User: The target is the flagellar secretion chaperone FliS from Vibrionales.

Target sequence: MLLGKQQQANYANVQVAANASVSSSFELICMLHERLIQELESVKYAIEHKDLELKSKASQKSIDILVGLDASLDLSTGEALIQNIHALYEHGIATVFEASKEMNTELIDKLIEVMTDLKEGWEGAMEWLDEAQS

Starting minibinder sequence: QEDLKKQLAEAEKMRKEAKAKAEKSEAELKAVRAAGPSPANKAEEKKTLTSLMLNAMQYHLYEKRIKKLTALIN

A model of the two together, with the target as the first chain:
Amino acid sequence: MLLGKQQQANYANVQVAANASVSSSFELICMLHERLIQELESVKYAIEHKDLELKSKASQKSIDILVGLDASLDLSTGEALIQNIHALYEHGIATVFEASKEMNTELIDKLIEVMTDLKEGWEGAMEWLDEAQS
Amino acid sequence: QEDLKKQLAEAEKMRKEAKAKAEKSEAELKAVRAAGPSPANKAEEKKTLTSLMLNAMQYHLYEKRIKKLTALIN
Repeated sequence: MLLGKQQQANYANVQVAANASVSSSFELICMLHERLIQELESVKYAIEHKDLELKSKASQKSIDILVGLDASLDLSTGEALIQNIHALYEHGIATVFEASKEMNTELIDKLIEVMTDLKEGWEGAMEWLDEAQS
Repeated sequence: QEDLKKQLAEAEKMRKEAKAKAEKSEAELKAVRAAGPSPANKAEEKKTLTSLMLNAMQYHLYEKRIKKLTALIN
């Protein structure tokens, strides 16, 4: 299950899920990745302009999104790819903390690249599934 | 340069393997859907769909890695 364990009641902690009438988990994941990249760009902007309030808010939003993405994973399957994605989200959380603490935009740039690649991987999988059309 | 070409060859191998696994999962999904709707078939459909998604995702991630390696070599 790509959304993590059977219902996590806290699945609704992701704001986008509150607006969805049906769990298209892949669209939600892609939407969260897009929002994450936007917030990471805000962290970078805040670091460059020494805007500590924006940095704190954008960093917290980035971490909240990463936690939500990580919670959506079903680790009980034991699939190696899911385990690797989990490690990437955990690394992302740590990276936001470190980049914010050290005012390091290079760490943010690298994280944006990784999260963009992962978003495009999810999008490619959705395209394959759409072409398969039962 | 030789190291990058080795990495490229490995990535191409892994892309081929991921594609084959995705195609197998796709065939299995079609078979499960053709068996009709039942609780057992819906559970198997979900499992097979998850496998297809993961294998397809792995295929596309290796495609991106191949593009990056090719750009570095050229």

Reply: The structures and binding outcomes discussed here are all computed, with no experimental measurements behind them.

User: What does the binder substitution L29K do in the first round?

Reply: L29K comes out behind in the prediction, so the starting design remains the incumbent, the best so far. L29, in the binder's first helix, has no consistent contact with the target. The lysine variant cannot be placed reliably on FliS, so contacts do not explain the loss.

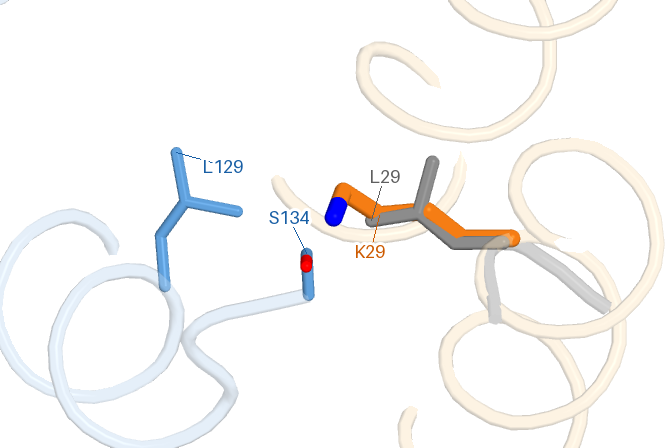
L29K is overlaid on the earlier design's pose near target L129 and S134, with the old side chain gray, the new one orange and target residues blue. Here and below, any dashes link polar atoms that lie close in one sampled model; the discussion ignores those that don't recur across predictions.

User: How does M57L fare?

Reply: Computed binding goes up with M57L, and this variant becomes the incumbent. In the binder's second helix, M57 lies against target L81, I85, L118, G121 and W122. Leucine keeps L81, G121 and W122, while binder L61 picks up target L118. The shorter, branched side chain may let its neighbor settle into this hydrophobic patch.

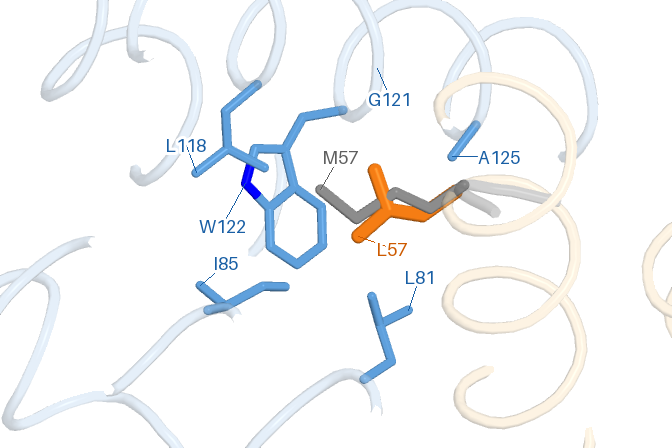
M57L is shown with target L81, I85, L118, G121, W122 and A125.

User: What about E26F?

Reply: E26F is predicted to be neutral and is not kept. In the first helix, E26 hydrogen-bonds to target W128 and touches A132; phenylalanine retains only A132. Elsewhere, binder H60 gains contact with target W128, binder L52 loses it, and binder R33 leaves target Q133. These changes may roughly cancel.

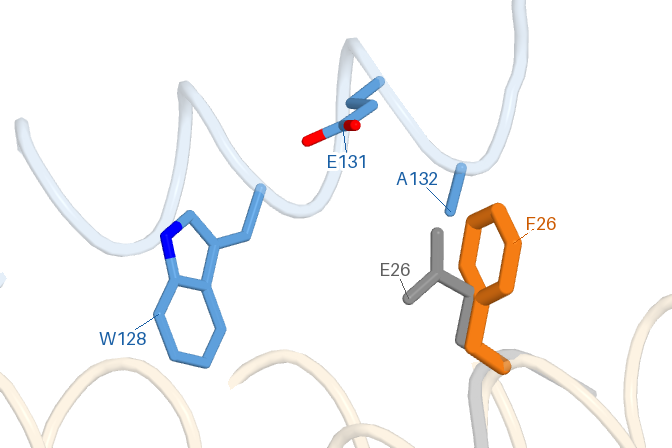
E26F appears beside target W128, E131 and A132.

User: What happens with L49I?

Reply: L49I comes out far ahead in the prediction and joins M57L in the incumbent. Leucine at this second-helix position touches target L129, whereas isoleucine also reaches target V22. The two side chains are equal in size, so the gain plausibly comes from shape: branching closer to the backbone seems to help bridge these nonpolar residues.

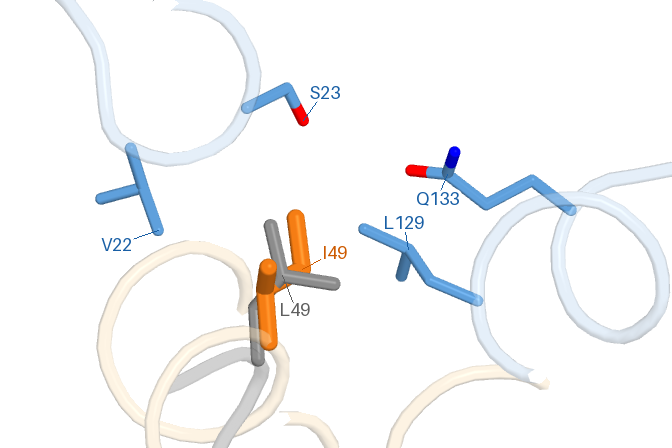
L49I is drawn with target V22, S23, L129 and Q133.

User: How does K64R compare with that incumbent?

Reply: The K64R variant is a poorer predicted binder, so lysine stays. K64, in the second helix, both rests against target D117 and E120 and forms salt bridges with them. Arginine preserves the bridges but loses the packing in this model. Its broad charged end may suit this acidic site less well than lysine's compact one.

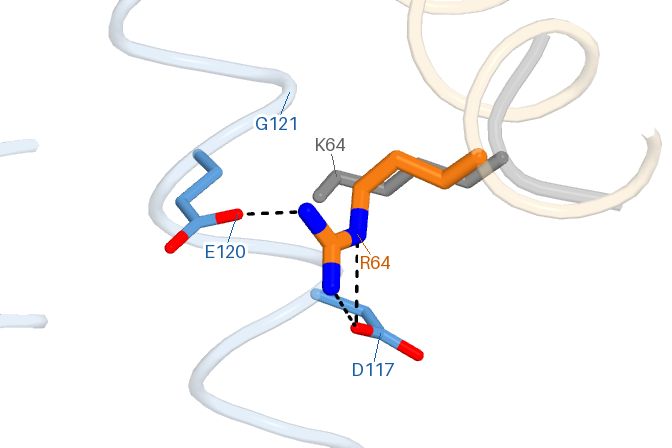
K64R is shown near target D117, E120 and G121.

User: And L61V?

Reply: L61V is predicted to be strongly deleterious and is dropped. L61 extends from the second helix to target L118, while valine makes no lasting target contact. Valine is hydrophobic too, but it is a carbon shorter and probably cannot span the gap.

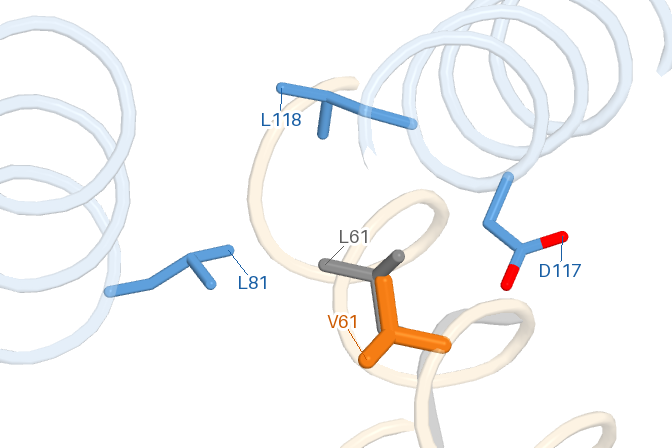
L61V appears with target L81, D117 and L118.

User: What does E23M change?

Reply: Computed binding stays about level with E23M, and the incumbent stands. E23, in the first helix, only grazes target W128, whereas methionine settles against it. Methionine often pairs well with aromatic rings, but this closer contact brings no clear predicted benefit.

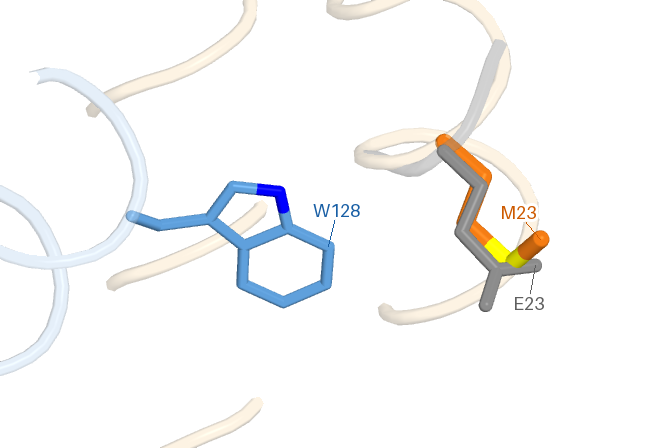
E23M is drawn beside target W128.

User: What is the outcome for K46L+K64R?

Reply: K46L+K64R comes out far behind in the prediction, and neither second-helix substitution is kept. Binder position 46 touches target V22 as either lysine or leucine. R64 here retains both the packing and the salt bridges with target D117 and E120, so the contacts leave the drop unexplained, and lost packing cannot be a general account of arginine's effect. K64R is unfavorable alone, but K46L has no separate test.

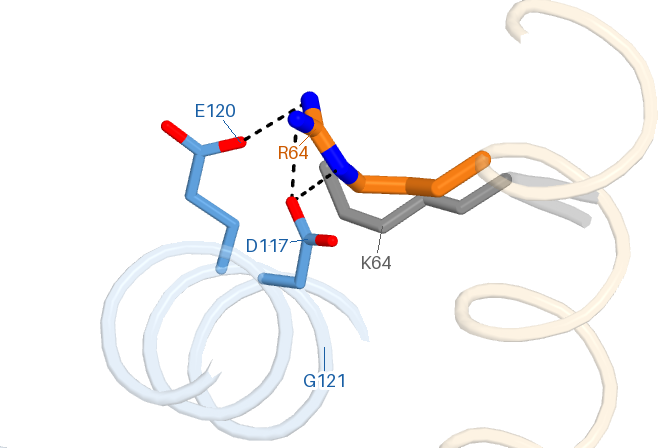
The K64R substitution of this pair is shown with target D117, E120 and G121.

User: How does L54D do?

Reply: Computed binding goes down sharply with L54D, so leucine remains. Both side chains touch target I82 from the second helix, and binder L57 even gains target I85 in the variant. The likely cost is chemical: aspartate puts a charge against a nonpolar side chain, where it sheds water with little compensation.

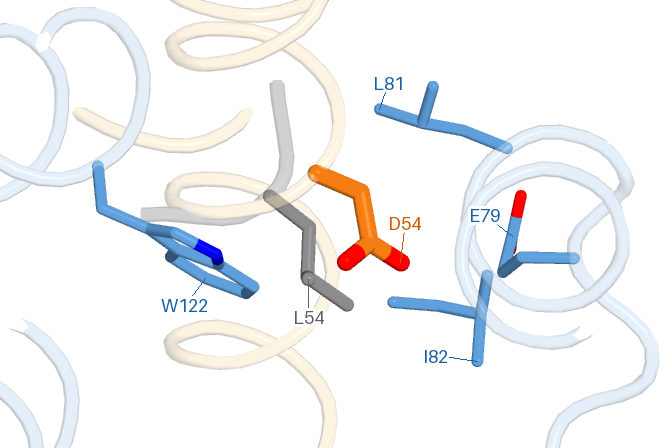
L54D appears among target E79, L81, I82 and W122.

User: What does the prediction say about L52F?

Reply: L52F is predicted to be tolerated, with no clear gain, and is not carried forward. Leucine and phenylalanine both lie against target W128 and L129. This second-helix site apparently has room for a ring, but the ring finds no new partner.

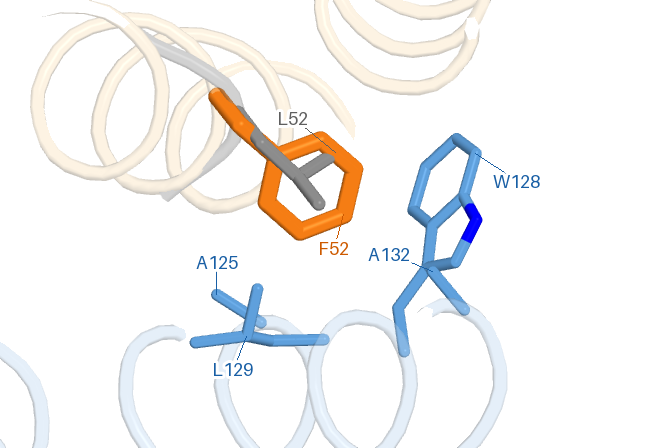
L52F is shown with target A125, W128, L129 and A132.

User: And M53Y?

Reply: M53Y is predicted to be highly damaging, leaving the incumbent unchanged. M53, in the second helix, nestles among target F26, A125, M126 and L129. Tyrosine keeps these and adds packing and a backbone hydrogen bond with target W122, but binder K64 loses its salt bridge to target D117. The rigid ring may shift the helix, at a cost that outweighs the local gains.

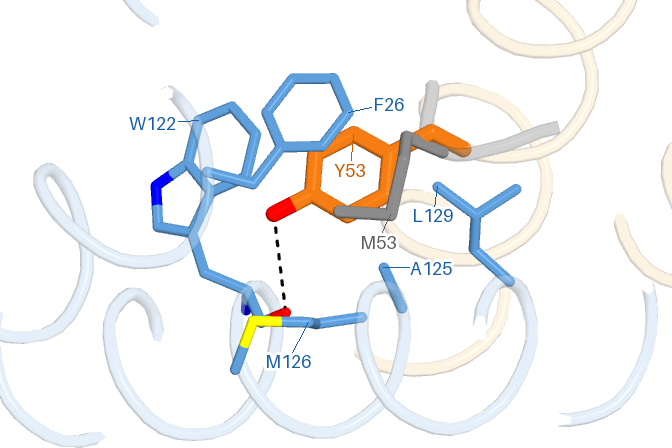
M53Y is drawn among target F26, W122, A125, M126 and L129.

User: What comes of R33K?

Reply: R33K gives a better predicted binder and enters the incumbent alongside M57L and L49I. Arginine and lysine at this first-helix position both touch target Q133, and both are positively charged. The contacts offer no explanation for the improvement.

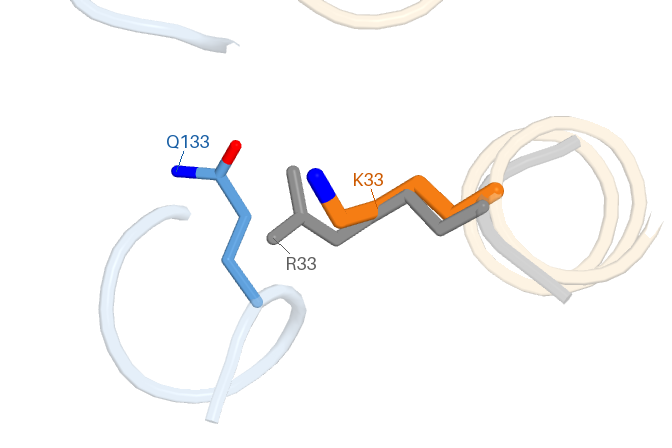
R33K appears next to target Q133.

User: How about A56S?

Reply: A56S is neutral in the prediction, so alanine is retained. Either residue fits against target A125 and W128 from the second helix. Serine is probably small enough for the same space, though its hydroxyl gains no hydrogen bond to the target.

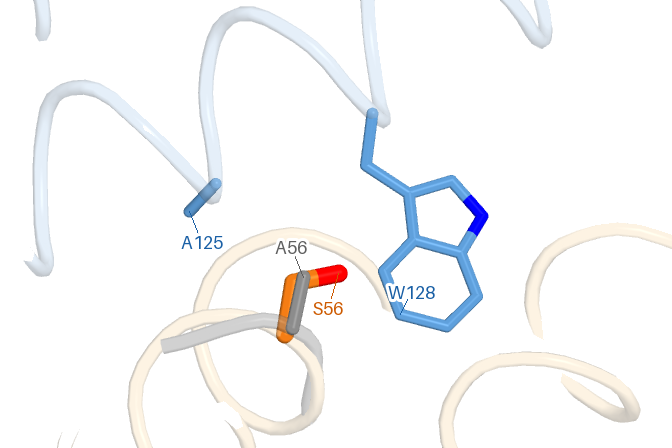
A56S is shown against target A125 and W128.

User: What does M53W do?

Reply: The M53W variant is a much poorer predicted binder and is set aside. In the current incumbent, M53 touches target F26, W122, A125, M126 and L129. Tryptophan gives up L129, while binder K30 loses target A132 and binder K46 loses target V22. As with tyrosine, losses elsewhere suggest that a bulky ring disturbs how the binder sits.

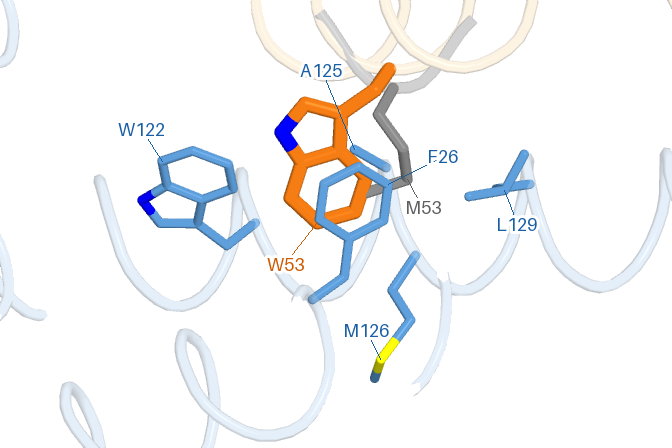
M53W is drawn with target F26, W122, A125, M126 and L129.

User: How does the round with K46E+H60F turn out?

Reply: K46E+H60F is predicted to be beneficial, and both second-helix substitutions pass into the incumbent. Binder position 46 touches target V22 before and after the charge reversal. H60 contacts target G124 and hydrogen-bonds to its backbone; phenylalanine gives up that bond but spreads across target G124, A125 and W128. Broader nonpolar contact is a plausible reason for the gain, although neither substitution is tested alone, so the credit belongs to the pair.

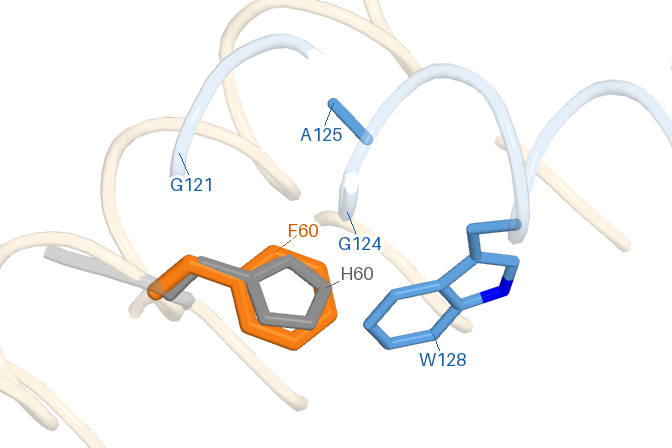
The H60F substitution of this pair appears with target G121, G124, A125 and W128.

User: What does M53W do in this new background?

Reply: With M53W, computed binding again goes down steeply, and methionine stays. Tryptophan holds on to target F26 and W122 but loses A125, M126 and L129, and binder E46 parts from target V22. This supports the inference that the pocket suits a slender, flexible side chain better than a large ring.

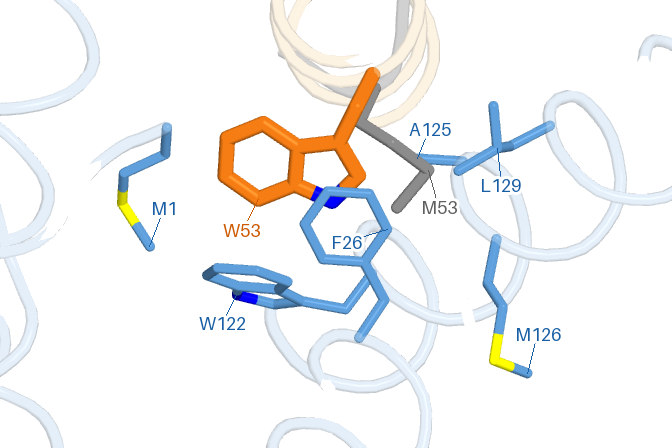
M53W is shown with target M1, F26, W122, A125, M126 and L129.

User: And E46D?

Reply: E46D comes out about even in the prediction, so the incumbent keeps glutamate. Both acidic residues touch target V22 from the second helix, which suggests that this small difference in length matters little here.

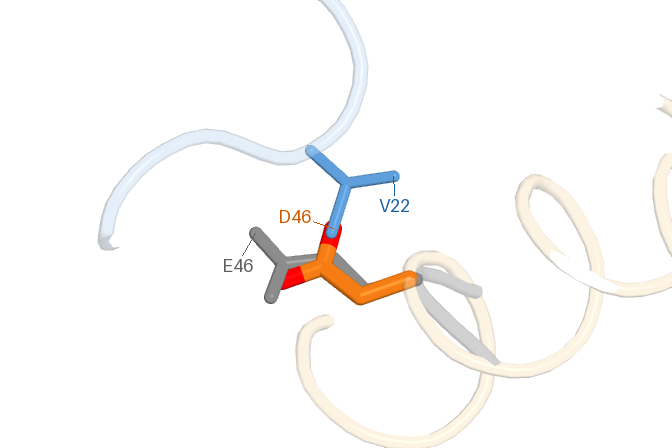
E46D is drawn beside target V22.

User: What happens with L61Y+K64Q?

Reply: L61Y+K64Q is predicted to be severely deleterious and is not adopted. On the second helix, tyrosine loses leucine's contact with target L118 and finds no stable replacement. Glutamine touches target D117 and hydrogen-bonds to its backbone, but it loses contact with target E120 and, being uncharged, cannot form lysine's salt bridges. Either change could hurt, and their shares cannot be separated.

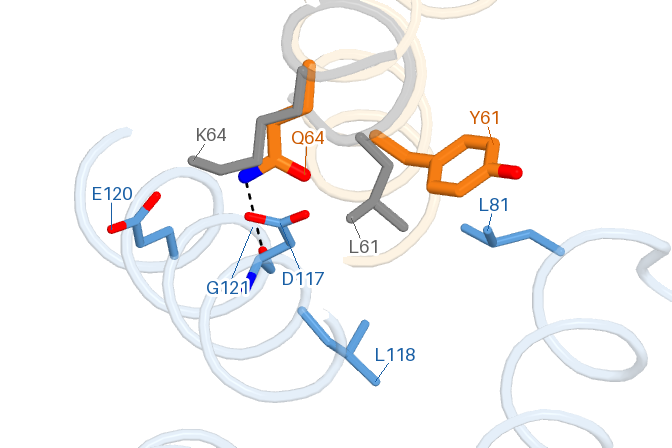
L61Y+K64Q is shown with target L81, D117, L118, E120 and G121.

User: Which design is best overall?

Reply: The incumbent carrying R33K+K46E+L49I+M57L+H60F is a far better predicted binder than the start, and its interface is modelled with confidence.

Final sequence: QEDLKKQLAEAEKMRKEAKAKAEKSEAELKAVKAAGPSPANKAEEEKTITSLMLNALQYFLYEKRIKKLTALIN

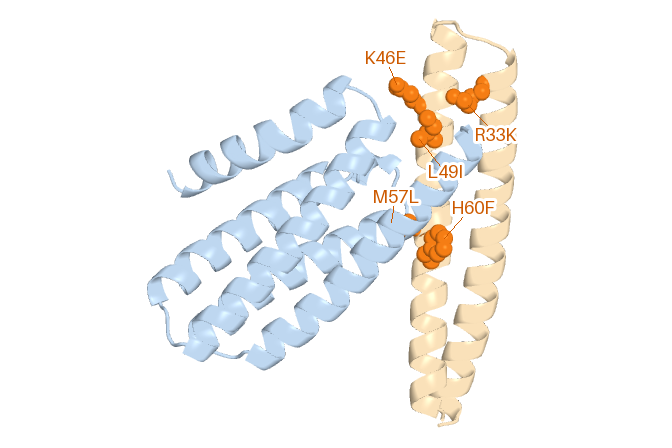
The whole final complex shows the target in pale blue and the binder in pale orange, with side chains that differ from the start as orange spheres.

User: What does this target want from a binder?

Reply: The predictions favor a closely fitted hydrophobic face on the binder's second helix. That means isoleucine at 49 against target V22 and L129, and flexible methionine at 53 among target F26, W122, A125, M126 and L129. Leucines suit binder positions 54, 57 and 61, where they cover target I82, the L81 and W122 patch, and L118, respectively.

Target W128 is surrounded by binder A22, E23, E26, L52, A56, Y59 and F60, with F60 favored together with E46. This region is more forgiving, accepting methionine at 23, phenylalanine at 26 or 52, and serine at 56 without clear gain. At the acidic patch, the models favor lysine at binder 64 for target D117 and E120, while binder K68 pairs with target E113 and D117. Lysine is also preferred to arginine at binder 33.

In the binder, the predictions argue against large rings at 53, a negative charge at 54, a shorter side chain at 61, arginine at 64 and lysine at 29. They favor side chains whose shape and polarity match the site, and an added contact alone does not ensure better computed binding.